Substitutions in a nanobody against an Amycolatopsis GAF domain-containing protein

The starting design was a 124-residue nanobody modelled against a GAF domain-containing protein from Amycolatopsis, which it met with all three of its CDR loops.

Target sequence: MELPEPTTTASPLLDDVTGALESLTAVLRQEDDFRILLRHVCLEVRRAIPGVAEASITLVRADEPHTASATAAVVSELDGDQYRLGDGPCLEAVRSGKIVRTSVTDAAERWPAFASGAMEAGFGSFLAAPLVADEEYTGAVNCYGRQDDGFEEIEAQLLELYTTAVEAVFRVYHRYVEARETADHLRTALTSRAVIDQAKGMLMAIRRIGADDAFAVLVEQSQRENVKLREIAERFVERVVSSGVV

Starting nanobody: QVQLVESGGGSVQAGGSLRLSCAASGSIRGINGMAWFRQAPGKGREGVAVIVSDTYYADAVKGRFTISQDNAKNTLYLQMNSLKPEDTAMYYCAAGHFKINLLGNIPGDFVRYWGQGTQVTVSS

This is the structural model for those sequences.
């Protein structure tokens, strides 16, 4: 018995979106720069979602929207027009929490300034999906299409699938950044403790004093010079090592 | 800075009604909506109703619960009618940036502010 071929036109489209998700995870593993990740999101949206001519990402910080990445300057400018007016289909997606899909012609009824600018730039359709990951990564992915009927229900579904995964990647990235900052703080603290312990041990041996007394010597010098204890210890260790003094 | 304080909980017989209130104080920023969540003993916290531009309800409470806001009083309400013993839970007011998926569910919502909760107990 032969299985029927998939009857939906979405099967190759799902493969494209799946490929976009794999590309995102690869970038996350190899890049520390969030701007590069955002650019990859825009480029993959343009590649993987049918009918997308240009794409951008709006992020909202302290209730102020801005374009964090865009595939072309013209769409960054169109986004900015919405921000200045405080209204538009991108901001509607953010505020409603729902995907906004519209032709530019239909948008003229509700958002005439946006529609006028989009028409002048050669766009006929707009699709935006909200992003909700955390405070810093709240906003929308915006898609601009050339054709009036460029985005149908299937494109909205594909974008929702992709942005759901983008939200997960953003949450992982945020946690990665927090964990990395914690590890850096810990490494600094451990390095400081290690060199202070070295200096303390050398002082104990050189001056024939107990650990508490050796630590007090370092602390007293740190206070006298108004220099961090770690730096005092580093100088002491370096002086002992380089001079050969025992 | 933002404080959410719930009230109106209590004990009621099955079939009864309760109205929960949530008074918000401080400057609520970086949100698109408010919600009620609940947590029954031994269960995870679940969304009950959310108000963004529209209202959305969990299937278990559709037609029985109504979420509403009074912006003049900076207060969120949950009218609970036809209460059932399975509605017994701690109810939490929440403010956050809610995303409504194409199925009408609220997956991966980001609650920014939680209240401390108010207990609702429905006896049979």
């Amino acid at each position: 018995m032969e299985l029927p071929e998939p009857t939906t036109t979405a099967s190759p489209l799902l493969d494209d979106v799946t490929g976009a998700l794999e590309s995102l995870t690869a970038v996350l593993r190899q890049e520390d720069d969030f701007r590069i990740l955002l650019r990859h999101v825009c480029l993959e949206v343009r590649r993987a979602i049918p009918g997308v001519a240009e794409a951008s990402i709006t992020l909202v910080r302290a209730d102020e929207p801005h374009t964090a990445s865009a595939t072309a300057a013209v769409v960054s400018e169109l986004d900015g027009d919405q921000y200045r007016l405080g209204d538009g289909p991108c901001l509607e997606a953010v505020r409603s929490g729902k995907i906004v899909r519209t032709s530019v012609t239909d948008a003229a009824e509700r958002w005439p300034a946006f529609a006028s600018g989009a028409m002048e730039a050669g766009f006929g359709s707009f699709l935006a999906a909200p992003l909700v990951a955390d405070e810093e990564y709240t906003g929308a992915v915006n898609c601009y299409g050339r054709q009036d009927d460029g985005f149908e229900e299937i494109e909205a579904q594909l974008l929702e699938l992709y942005t759901t995964a983008v939200e997960a990647v953003f949450r992982v990235y945020h946690r990665y950044v927090e964990a990395r900052e914690t590890a850096d703080h810990l490494r600094t603290a451990l390095t400081s403790r290690a060199v202070i312990d070295q200096a303390k041990g050398m002082l104990m041996a050189i001056r024939r004093i107990g650990a508490d007394d050796a630590f007090a010597v370092l602390v007293e010098q740190s206070q006298r010079e108004n220099v961090k204890l770690r730096e005092i210890a580093e100088r002491f260790v370096e002086r002992v090592v380089s001079s050969g003094v025992v | 800075q933002v404080q959410l304080v719930e009230s109106g909980g209590g004990s009621v017989q099955a079939g009864g009604s309760l109205r929960l209130s949530c008074a918000a104080s401080g400057s609520i920023r970086g949100i698109n909506g408010m919600a009620w969540f609940r947590q029954a003993p031994g269960k995870g916290r679940e969304g009950v109703a959310v108000i963004v531009s529209d209202t959305y309800y969990a299937d278990a409470v559709k037609g029985r619960f109504t979420i509403s806001q009074d912006n003049a009083k900076n207060t969120l309400y949950l009218q609970m009618n036809s209460l059932k013993p399975e509605d017994t839970a701690m109810y939490y007011c929440a403010a956050g940036h809610f995303k409504i998926n194409l199925l009408g569910n609220i997956p991966g919502d980001f609650v920014r502010y939680w209240g401390q909760g108010t207990q609702v107990t429905v006896s049979s």

Residues are numbered sequentially along each chain, not by an antibody scheme. CDR3 supplied most of the interface, lying across target residues G97 to I99, a stretch around V132, and a helix bearing E160 and E167. CDR1 reached the target's D63, V94 and R95, while CDR2 met its K98. All structures here were predicted, and every binding outcome was computed from them rather than measured.

1. The first mutant carried L102N in CDR3, where leucine rested against target residues I99, Q157 and E160 and hydrogen-bonded to E160 through its backbone. Predicted affinity decreased sharply. No reliable binding arrangement emerged, perhaps because a polar amide suited this partly nonpolar patch poorly.

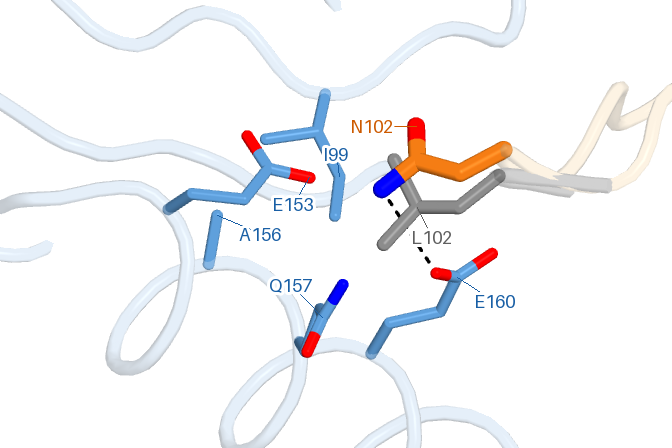
L102N is shown near target I99, Q157 and E160, with the old side chain gray, the new one orange and target residues blue. Throughout, dashed lines are the polar contacts of just the one model drawn; the text goes by what most predictions agree on, which may be fewer bonds.

2. R112E reversed the charge of a CDR3 arginine that formed a salt bridge with target E135. The predicted effect was strongly negative. The nanobody could not be placed with confidence, probably because attraction had turned into repulsion between two carboxylates.

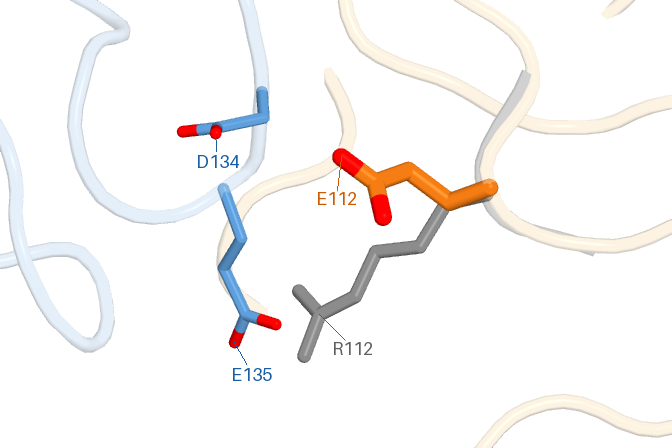
R112E is overlaid on the earlier pose beside target D134 and E135.

3. In CDR3, I100 lay against target K98 and shared a backbone hydrogen bond with target G97. The substitution I100L was predicted to diminish binding greatly, leaving the complex uncertain. Since the two residues are isomers, isoleucine's branching near the backbone may have mattered more than size.

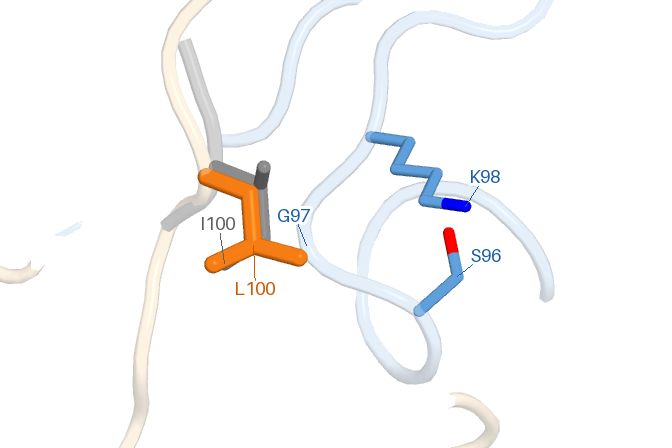
I100L appears with target S96, G97 and K98.

4. K99N replaced a CDR3 lysine that reached across target P130 and V132, hydrogen-bonded to T163 and the P130 backbone, and paired with E167. The modelled interface deteriorated severely, and no dependable pose remained. Asparagine presumably lacked both the reach and the charge for this site.

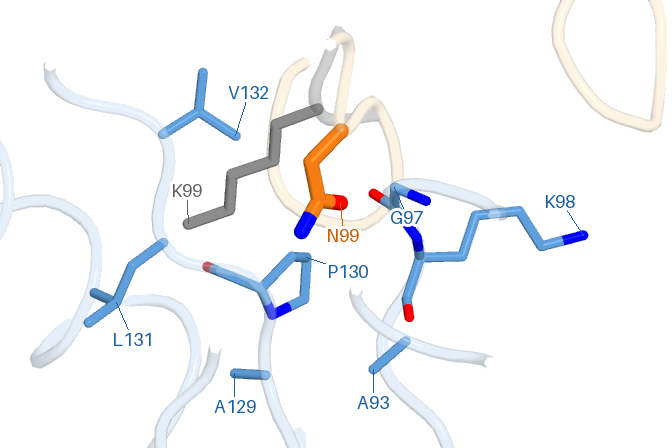
K99N is superimposed on the earlier pose near target P130, L131 and V132.

5. R29S shortened a CDR1 arginine that made a salt bridge with target D63 and a hydrogen bond to the backbone of target A62. Predicted affinity increased, and this mutant became the best design so far. Serine only grazed D63, and nanobody F110 lost contact with target A133, so the contacts did not explain the gain.

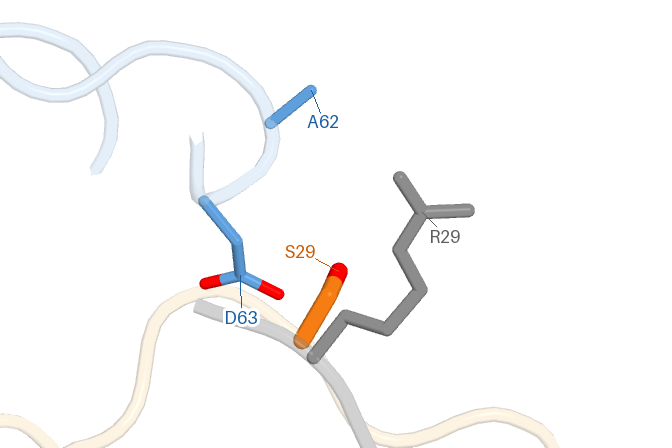
R29S is drawn beside target A62 and D63.

6. The next mutant combined S53T, at a CDR2 serine touching target S96, with L103V, at a CDR3 leucine without a consistent target contact. Together they were predicted to diminish binding. T53 still touched S96 and V103 remained uninvolved, but nanobody R112 lost its salt bridge to target E135. That loss may have contributed, though neither substitution could be singled out.

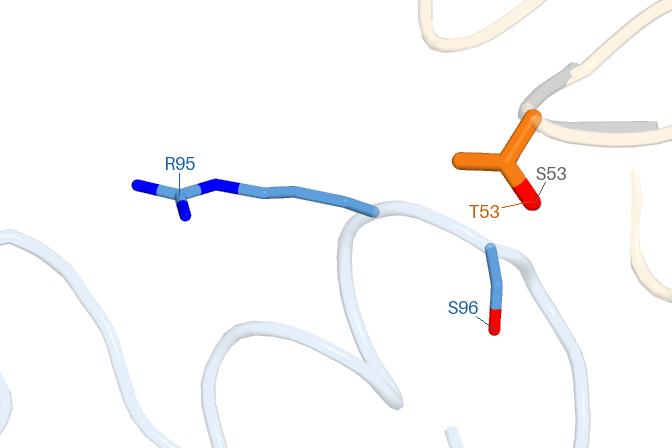
S53T is shown with target R95 and S96.

7. D54S removed a negative charge from CDR2, where aspartate only brushed target K98 in the best design so far. Predicted affinity fell steeply, with no trustworthy placement of the nanobody. The pair had formed a salt bridge in the starting design, and their attraction may still have counted.

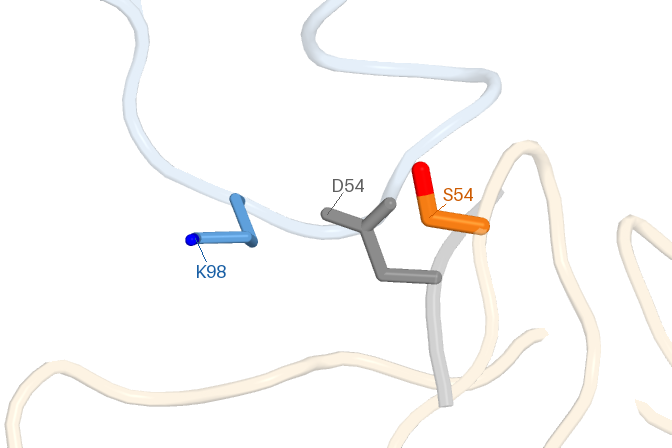
D54S appears next to target K98.

8. H97Y and L102A were made together in CDR3. Histidine contacted target V132 and T138, while leucine covered target I99, Q157 and E160. Predicted affinity was essentially unchanged, and the pair was not kept. Tyrosine retained both of histidine's partners, whereas alanine made no lasting contact. Either tyrosine offset a loss, or alanine was itself tolerated.

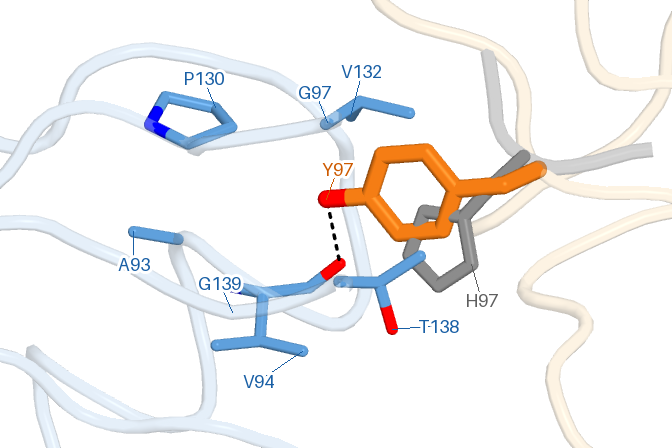
H97Y is shown among target V94, P130, V132 and T138.

9. S29D put an acid in place of the CDR1 serine that lightly touched target D63. The modelled interface deteriorated greatly, and the binding orientation became uncertain. Repulsion from D63 was a likely cause, since neither arginine nor serine would have faced it.

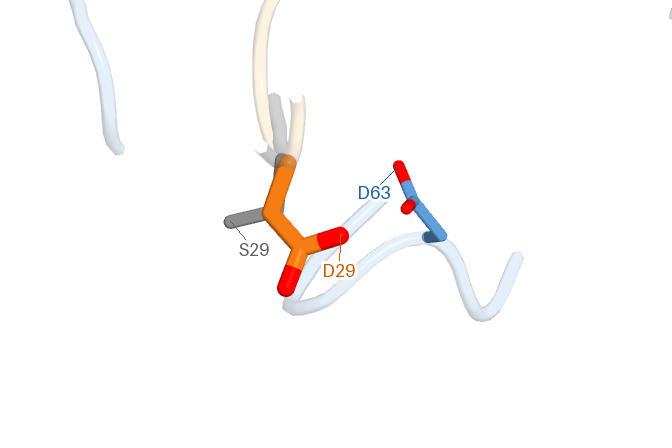
S29D is drawn with target D63.

10. N105I altered a CDR3 asparagine that had no regular partner on the target. The predicted effect was negative. Isoleucine found no partner either, and nanobody K99 lost its packing against target V132, suggesting an indirect change in loop shape.

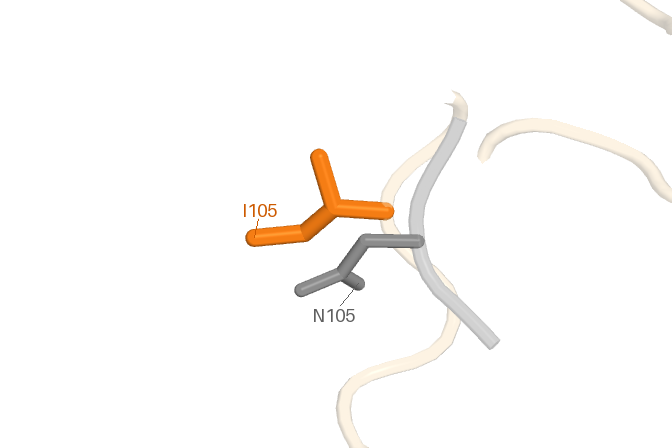
N105I is shown with the old nanobody laid onto the new pose and no target residue near enough to draw.

11. L102Q exchanged the CDR3 leucine lying on target I99, Q157 and E160 for glutamine. Predicted affinity decreased. Glutamine merely skimmed target E153 and E160, without the backbone hydrogen bond. Although nanobody K99 and F110 regained contacts with target P130 and A133, respectively, an amide again seemed ill suited to this patch.

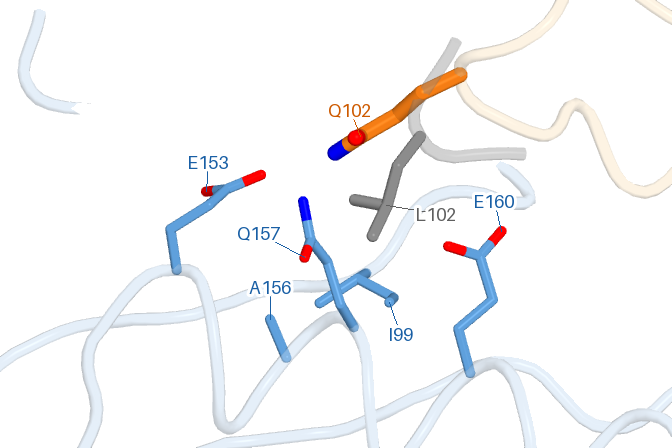
L102Q appears with target I99, E153, Q157 and E160.

12. V52L in CDR2 was paired with F110N in CDR3. Valine made glancing contact with target R95 and S96, and phenylalanine lay over target V132, D134 and E135. The modelled interface improved greatly, and both substitutions were carried forward. N110 kept the V132 contact and hydrogen-bonded to target E167 and R171, plausibly suiting these charged surroundings better than an aromatic ring. L52 touched the target only lightly, but its neighbor S53 gained backbone hydrogen bonds with target R95, while nanobody Y56 lost its hydrogen bond to target K98. Neither substitution was tested alone, so the credit could not be divided.

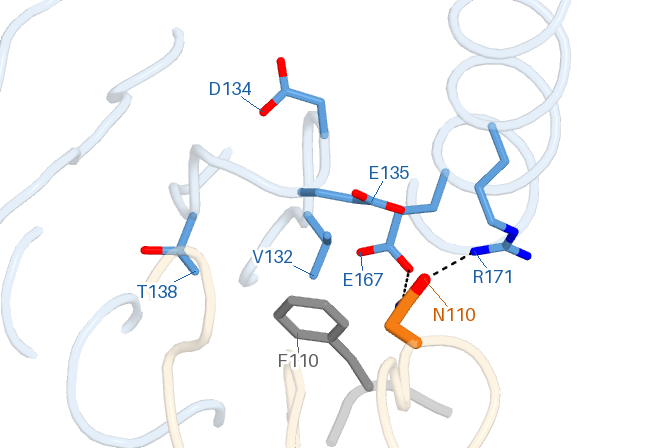
F110N is shown among target V132, D134, E135, E167 and R171.

13. F98H changed a CDR3 phenylalanine that scarcely reached target G97. It was predicted to diminish binding severely, and no convincing complex formed. So slight a contact did not explain the result, though the hydrophobic ring may have supported the loop itself.

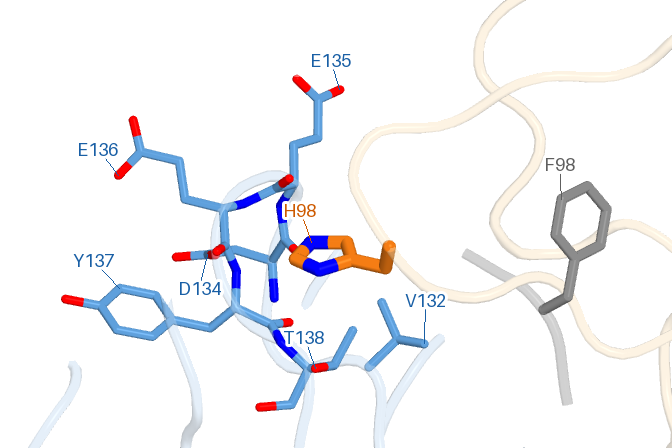
F98H is overlaid on the earlier pose near target V132 and D134 to T138.

14. N32Q lengthened a CDR1 asparagine that by then rested on target T138. The predicted effect was positive, making this the best design so far. Glutamine hydrogen-bonded to the backbone of target V94, which its extra methylene probably helped it reach.

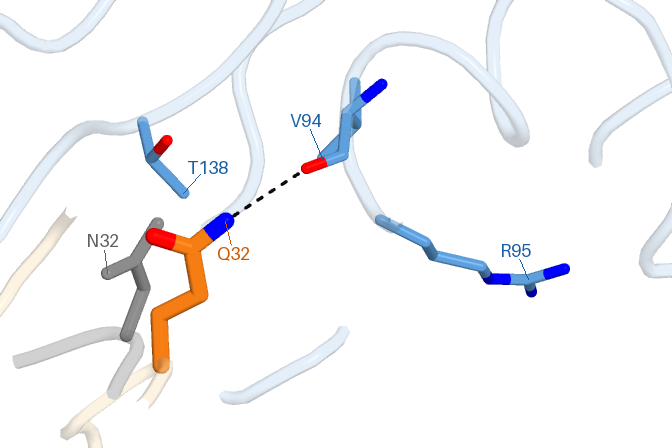
N32Q is drawn with target V94, R95 and T138.

15. N101Y placed an aromatic ring in CDR3, where asparagine made marginal contact with target E160. Predicted affinity dropped markedly. Tyrosine packed against E160 and nanobody K99 gained hydrogen bonds to target P130 and T163, but nanobody S53 lost its bonds to target R95. The added bulk may have shifted the nanobody at the expense of CDR2.

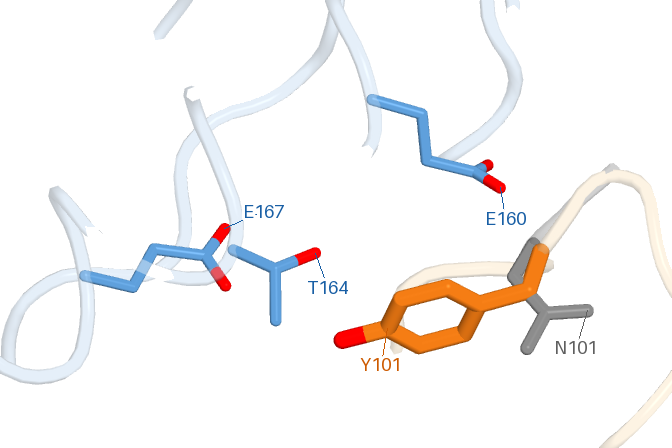
N101Y appears beside target E160, T164 and E167.

16. L102V trimmed the CDR3 leucine, which now contacted target I99, A156, Q157 and E160. The modelled interface deteriorated sharply. Valine kept the packing and backbone hydrogen bond with E160 but lost the other partners, probably because its shorter, branched side chain fitted the patch less well.

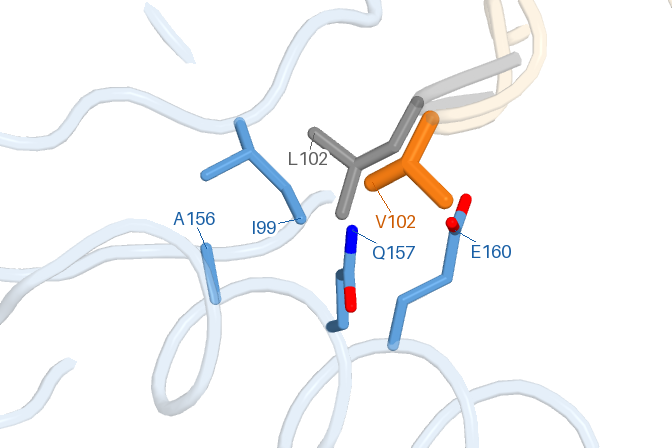
L102V is shown with target I99, A156, Q157 and E160.

The best design overall was mutant 14, carrying R29S, N32Q, V52L and F110N. Its interface was modelled with confidence, and its predicted affinity was far above that of the starting design.

Final nanobody: QVQLVESGGGSVQAGGSLRLSCAASGSISGIQGMAWFRQAPGKGREGVAVILSDTYYADAVKGRFTISQDNAKNTLYLQMNSLKPEDTAMYYCAAGHFKINLLGNIPGDNVRYWGQGTQVTVSS

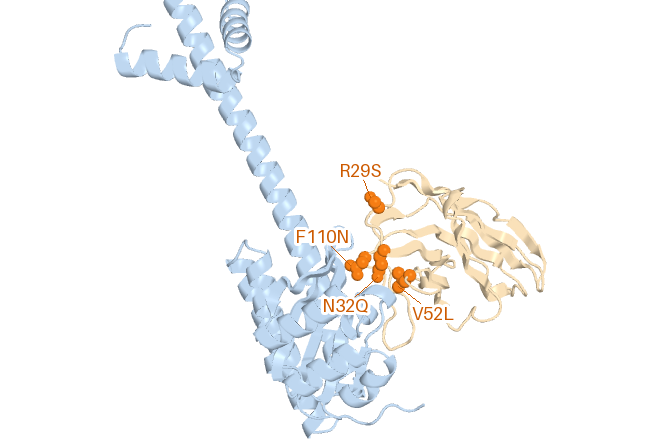
The final complex is shown with the target pale blue, the nanobody pale orange and the substituted side chains as orange spheres.

For this target, the predictions favored an interface carried by CDR3: a long, positive K99 reaching across target P130 and V132 to E167, a beta-branched I100 against target K98, and a positive R112 beside target E135. Leucine at nanobody position 102 was preferred to valine or either amide, although alanine was tolerated alongside H97Y. A ring at position 97 covered target V132 and T138, and a polar N110, introduced with L52, bonded to target E167 and R171. In the other loops, the favored design had Q32 and S53 bonded to the target backbone at V94 and R95, an acidic D54, and a small, neutral S29.

The predictions disfavored acids facing target D63 or E135 and a bulky ring at nanobody position 101. They also argued against treating nanobody F98 and N105 as freely replaceable merely because they made little or no contact with the target.